User: The target is a putative pterin-4-alpha-carbinolamine dehydratase from Actinomycetes.

Target sequence: MAELLDQDAIDDALTARAGWSGDPARLTRSIEFADFLTAVEFVGRLAPRCEDLDHHPDLDLRWRRVDVSLTTHSAGGVTAKDVELAGVVDEVAAGLPLAGG

Starting minibinder: GVLEREVIEFEYGGFHVTITIEKLEEPENEEERERDERILEIMLRLVALWIRSKGRKGDDNDEFTLTLESRRWRVILRMVRLEQ

A model of the two together, with the target as the first chain:
């Protein structure tokens, strides 16, 4: 059973994860990719990783931007599983071309 | 505005699945229409992948939303775990 993280634990966990914001309700990051098909590729690569973790984010892909929102609904807030998934999101995104040419 | 909306519902892997497909703009010419149809096909394939990945095991989230939006299409996947 996953334990809820308080704000201090979340702040500590996100120190090394630039681009993430968080409170006990959710962790969020917005990622802008080079184009629409790159954003599609990100979501496609992320799916098997989420399956391996048995933990899926909420995603909003708009054009080349993906807004990621993480929470553990069964626990009622952010847990260590959300922090783990944030790291996976970062790994997958790092393998793809981002906007900012 | 949404020009057209289609909603598809079914059960898969212990979840109630809702796919909402919304047309946001008409294409300006045949080339745009063909491109937009290809984009929608890609989006629906991605939705199917997510449904399959989500519906396989005891994921500890009991509801999920995936929204995909291009210029002319928005596809919204929502999955909610069925009560047992």
């Amino acid at each position: 059973m996953a334990e809820l993280l308080d704000q201090d634990a979340i702040d500590d966990a996100l120190t090394a994860r630039a681009g993430w914001s968080g409170d006990p309700a959710r962790l969020t990051r917005s990622i802008e990719f080079a184009d629409f098909l790159t954003a599609v590729e990100f979501v496609g690569r992320l799916a098997p990783r989420c399956e391996d973790l048995d933990h899926h984010p909420d995603l909003d892909l708009r054009w080349r931007r993906v807004d990621v929102s993480l929470t553990t609904h069964s626990a009622g807030g952010v847990t260590a599983k959300d922090v783990e998934l944030a790291g996976v999101v970062d790994e997958v995104a790092a393998g793809l071309p981002l906007a900012g040419g | 505005g949404v020009l057209e909306r289609e909603v598809i519902e079914f059960e898969y892997g212990g979840f109630h699945v809702t796919i909402t497909i919304e047309k946001l703009e008409e294409p300006e010419n045949e080339e745009e229409r063909e491109r937009d149809e290809r984009i929608l096909e890609i989006m629906l394939r991605l939705v199917a992948l997510w449904i399959r990945s989500k519906g396989r095991k005891g994921d500890d989230n009991d509801e999920f939303t995936l929204t995909l939006e291009s210029r002319r299409w928005r596809v919204i996947l929502r999955m909610v775990r069925l009560e047992q």

Expert: Every structure and binding outcome here comes from computation rather than experiment.

User: Binder I39, in the helix, rests against target F36. Does swapping I to S at position 39 hurt or help binding?

Expert: Neither, by prediction. Serine only grazes target F36, so the fuller contact seems dispensable. The starting design remains the parent sequence, on which each new candidate builds.

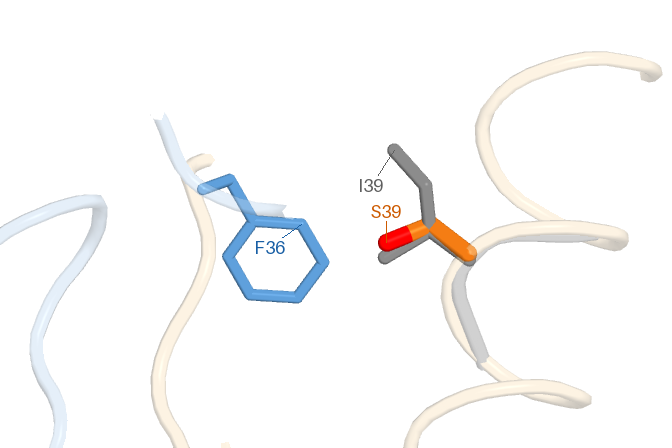
I to S at position 39 beside target F36, with the old side chain gray, the new one orange and target residues blue. The close-ups each come from a single predicted structure, whose polar contacts are dashed; the text counts only contacts that most of the models share.

User: Binder loop residue N61 hydrogen-bonds to the target backbone at H56, T71 and H73. With only N to T at position 61, would binding remain the same?

Expert: Yes, it is predicted to stay about level, and N61 stays. Threonine keeps just the bond to target H56, while binder D62 gains contact with target S74, which may compensate.

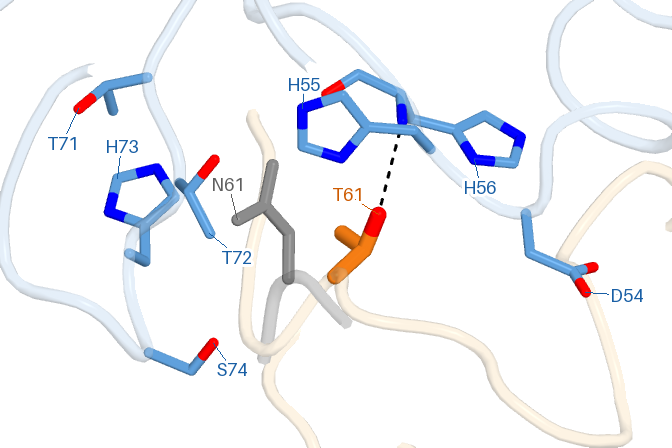
N to T at position 61, near target H56, T71 and H73.

User: Binder K54 lies against target H56. Is the candidate with K to N at position 54 predicted to bind better?

Expert: No, it is predicted comparable, so K54 stays. Asparagine still reaches target H56, suggesting that this contact needs no positive charge.

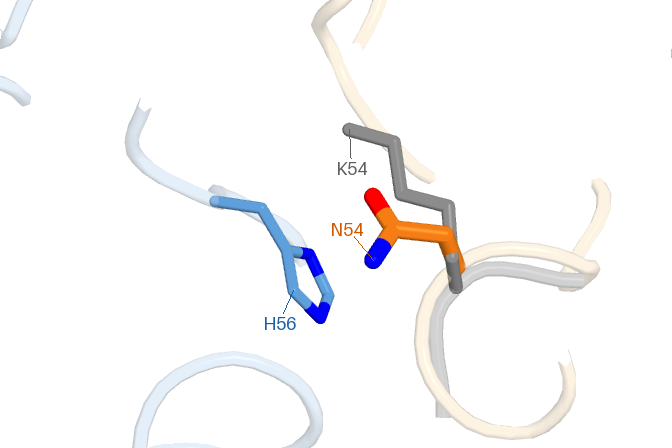
K to N at position 54, beside target H56.

User: Binder R56 forms a salt bridge with target E51, and binder N61 bonds to the target backbone. Is binding preserved with R to M at position 56 and N to E at position 61?

Expert: No, predicted binding is reduced, and both swaps are dropped. Methionine makes no lasting contact, and glutamate trades the backbone bonds for a hydrogen bond to target H73. Either loss could be responsible.

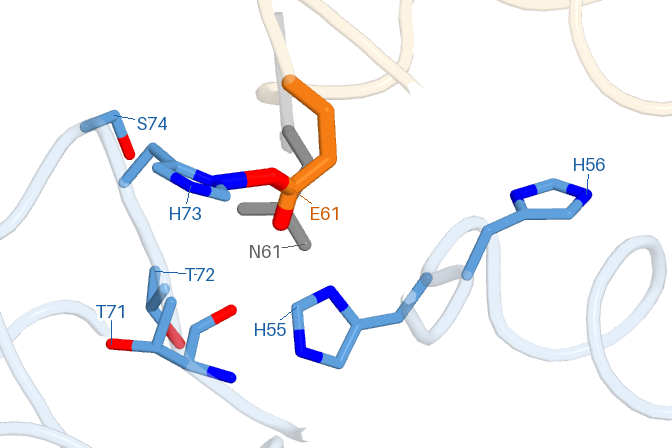
N to E at position 61, near target H56, T71 and H73.

User: Binder S53 touches target A47 and E51 and hydrogen-bonds to target H56. Does S to L at position 53 hurt or help?

Expert: It hurts predicted binding greatly, so S53 stays. Leucine still touches target A47 and E51 but loses the hydrogen bond, and binder L49 leaves target G44. Leucine may be too bulky where the two helices meet.

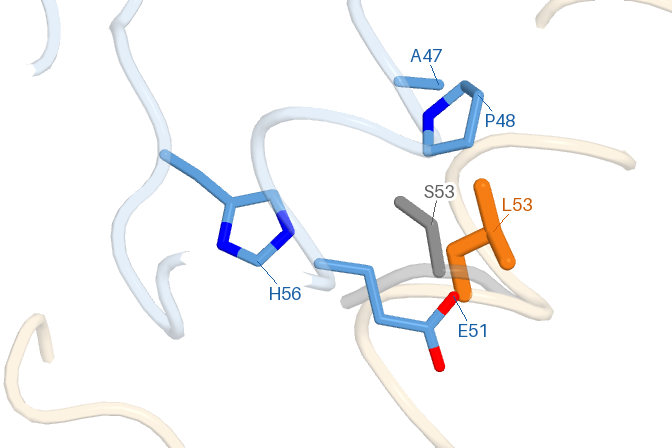
S to L at position 53, among target A47, E51 and H56.

User: Binder I42 touches target V40, while binder T67 pairs its backbone with target L59 and L61 and touches target D60. With I to Y at position 42 and T to R at position 67, would binding remain the same?

Expert: No, it is predicted to increase, and this candidate becomes the parent sequence. Tyrosine meets target L37. Arginine keeps the strand pairing and adds a salt bridge to target D60, despite the like charge of target R62 nearby. This comparison alone cannot credit either swap.

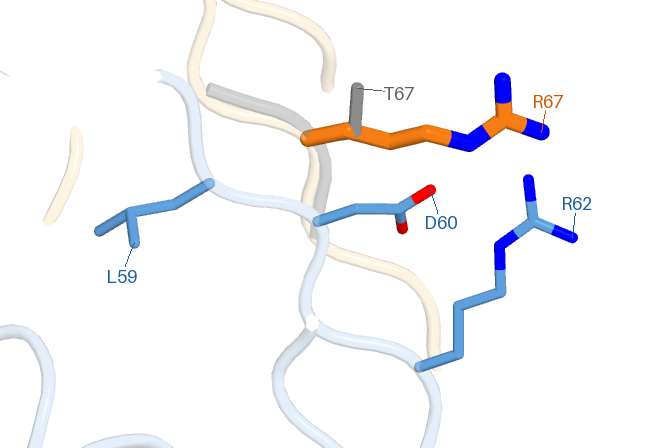
T to R at position 67, with target L59, D60 and R62.

User: Binder R67 now bridges to target D60. Is the candidate with R to T at position 67 predicted to be the better binder?

Expert: No, it is predicted worse, so R67 stays. Threonine keeps the backbone pairing but loses the salt bridge, and binder D59 loses contacts with target H55 and H56. Arginine therefore appears to contribute, through either charge or reach.

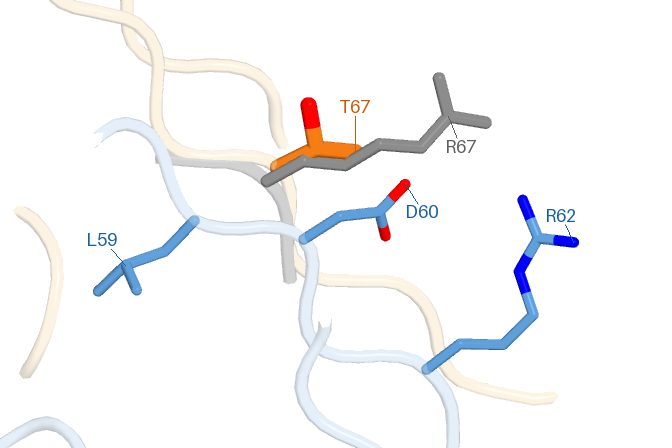
R to T at position 67, with target L59, D60 and R62.

User: Binder F64, on the pairing strand, leans on target H56. Is binding preserved with F to H at position 64?

Expert: No, modelled binding falls, and the swap is dropped. Histidine only brushes target H56 and D58, and binder W50 loses its hydrogen bond to the backbone of target V43. Histidine may give up packing without supplying a polar bond in return.

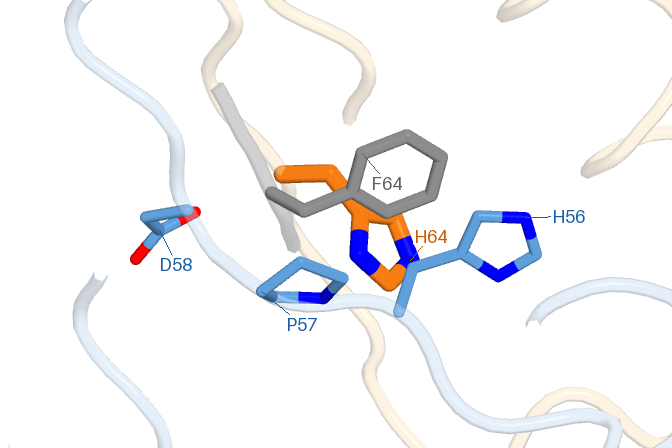
F to H at position 64, near target H56, P57 and D58.

User: Binder S70, farther along that strand, touches target F36. Does S to H at position 70 hurt or help?

Expert: It helps predicted binding greatly, and H70 joins the parent sequence. Histidine contacts both F36 and W63 of the target. Its ring probably fills space beside these aromatics, outweighing losses elsewhere, such as the contact of binder R71 with target W63.

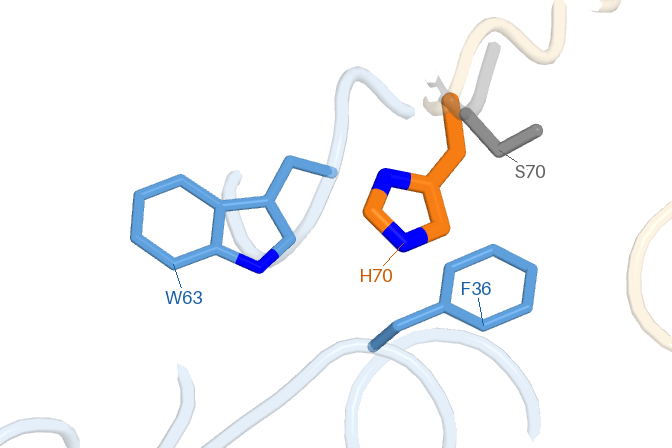
S to H at position 70, with target F36 and W63.

User: Binder R56 pairs with target E51, and binder D62 skims target H73 and S74. With R to A at position 56 and D to L at position 62, would binding remain the same?

Expert: No, it is expected to decrease, so neither is kept. Leucine sits more fully against target H73 and S74, but alanine loses the salt bridge. Both candidates lacking R56 fare worse, which implicates that bridge, though neither isolates it.

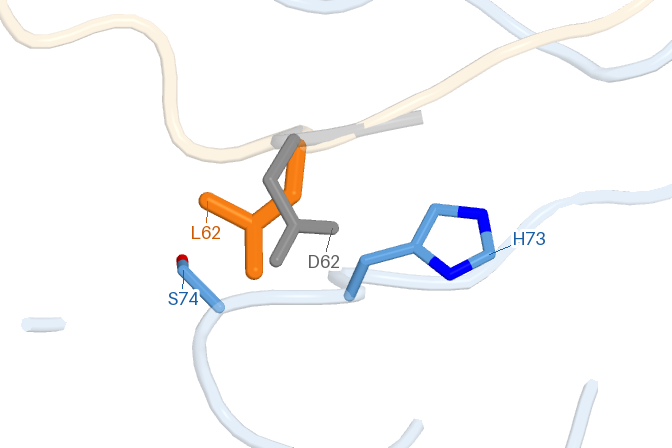
D to L at position 62, beside target H73 and S74.

User: Binder S53 bonds to target H56, and binder N61 to the backbone of target H56, T71 and H73. Is the candidate with S to A at position 53 and N to D at position 61 predicted to bind better?

Expert: No, it is predicted comparable, and the parent sequence stands. Alanine makes only faint contacts, while aspartate bonds to target H73 and S74. Unless the swaps offset each other, small size seems to matter more at position 53 than the hydrogen bond.

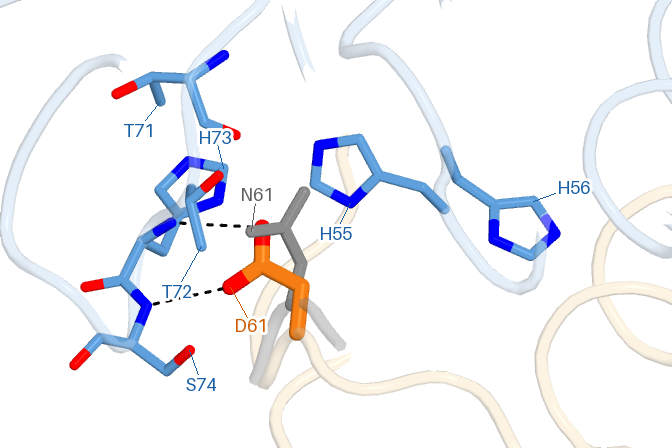
N to D at position 61, near target T72, H73 and S74.

User: Binder Y42 now contacts target F36 and L37. Is binding preserved with Y to I at position 42?

Expert: Yes, predicted binding is essentially preserved, and Y42 stays. Isoleucine covers target F36 and V40, so either side chain seems to suit this hydrophobic patch. That points to R67 as the source of the earlier paired gain.

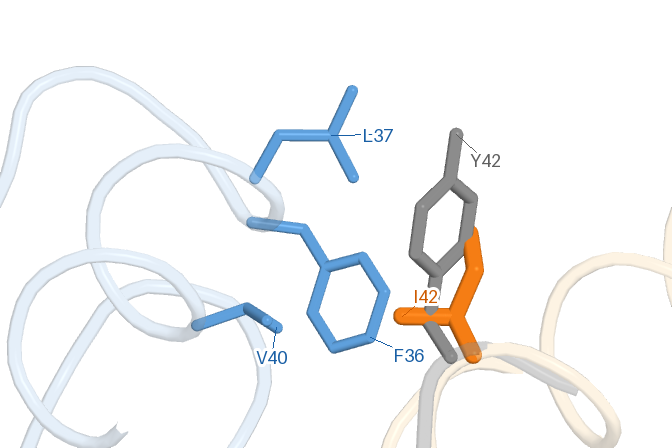
Y to I at position 42, with target F36, L37 and V40.

User: Binder F64 still rests on target H56. Does F to Y at position 64 hurt or help?

Expert: Neither, in the prediction, so the parent sequence is unchanged. Tyrosine keeps the same contact, and its hydroxyl finds no evident partner on the target.

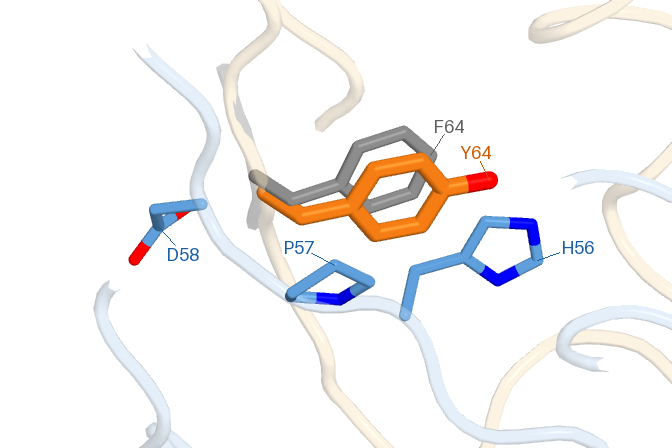
F to Y at position 64, near target H56, P57 and D58.

User: Take that same ring against target H56. If F to S at position 64 were the only difference, would binding remain the same?

Expert: No, computed binding increases, and S64 enters the parent sequence. Serine hydrogen-bonds to the backbone of target P57, while binder K57 gains contact with target E51 and binder D59 with target D54. A short side chain may place its hydroxyl where none of the rings can bond, and let the neighboring loop settle.

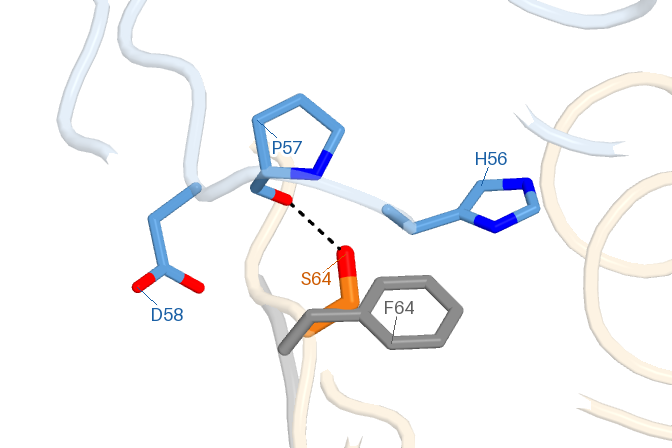
F to S at position 64, near target H56, P57 and D58.

User: Binder D62 touches target S74. Is the candidate with D to N at position 62 predicted to bind better?

Expert: No, it is predicted comparable, so D62 stays. Asparagine touches target H73 as well as S74, and the charge here seems unimportant.

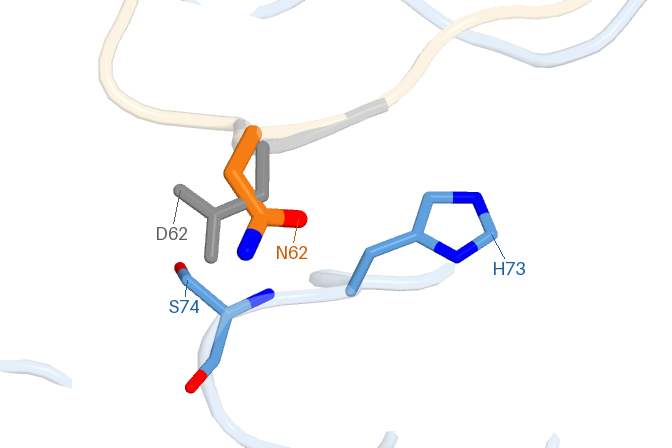
D to N at position 62, beside target H73 and S74.

User: Binder R67 holds its salt bridge to target D60. Is binding preserved with R to Q at position 67?

Expert: Yes, modelled binding is essentially preserved, and R67 stays. Glutamine keeps the strand pairing and touches target D60, shedding both the salt bridge and the like charge near target R62. Since threonine fares worse, a long polar side chain may matter more than charge.

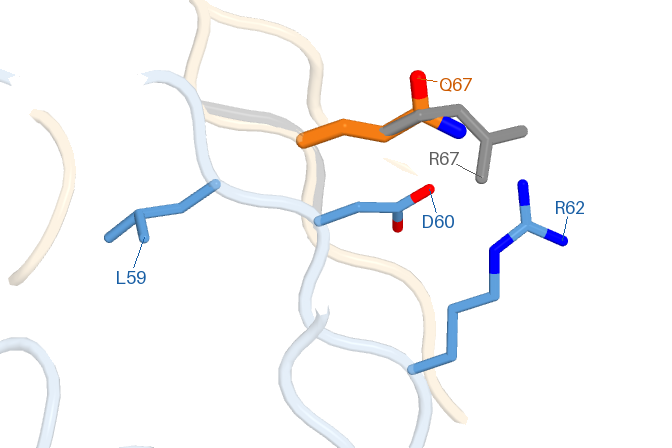
R to Q at position 67, with target L59, D60 and R62.

User: The binder's own D60 forms a salt bridge with target K81 and bonds to target D54, H55 and S74, while binder L66 touches target L59. Do D to H at position 60 and L to I at position 66 hurt or help?

Expert: Together they do neither, by prediction, and are not kept. Histidine retains the backbone bond to target D54 but loses the other partners, and isoleucine still touches target L59. The contacts do not explain why those losses cost so little.

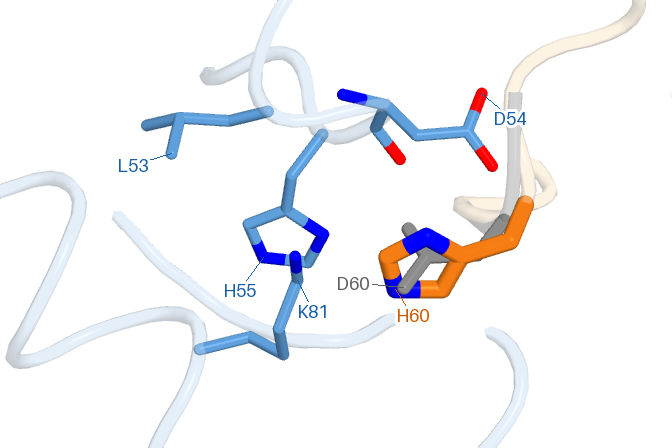
D to H at binder position 60, near target D54, H55 and K81.

User: Which candidate ranks best overall, and what does this target want from a binder?

Expert: The best carries Y42, S64, R67 and H70. It is predicted to bind far better than the start, with a confidently modelled interface.

Its sequence: GVLEREVIEFEYGGFHVTITIEKLEEPENEEERERDERILEYMLRLVALWIRSKGRKGDDNDESTLRLEHRRWRVILRMVRLEQ

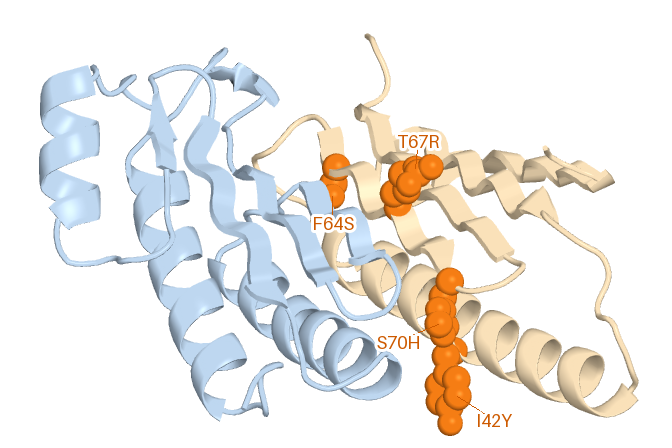
The final complex, with the target pale blue, the binder pale orange and side chains that differ from the start as orange spheres.

The predictions favor a binder strand whose positions 65, 67 and 69 pair with the backbone of target L59, L61 and W63. Along it, they favor histidine at 70 against target F36 and W63, arginine or glutamine at 67 beside target D60, and serine at 64 bonding to target P57.

On the binder helix, hydrophobic residues at 42, 43, 46, 49 and 50 cover the target helix from F36 to A47, though only 42 is varied here. Position 53 appears to need a small side chain, and arginine at 56 is probably worth keeping opposite target E51. The binder loop from 60 to 62 tolerates several polar swaps. The predictions disfavor leucine at 53 most strongly, and also histidine at 64 and threonine at 67.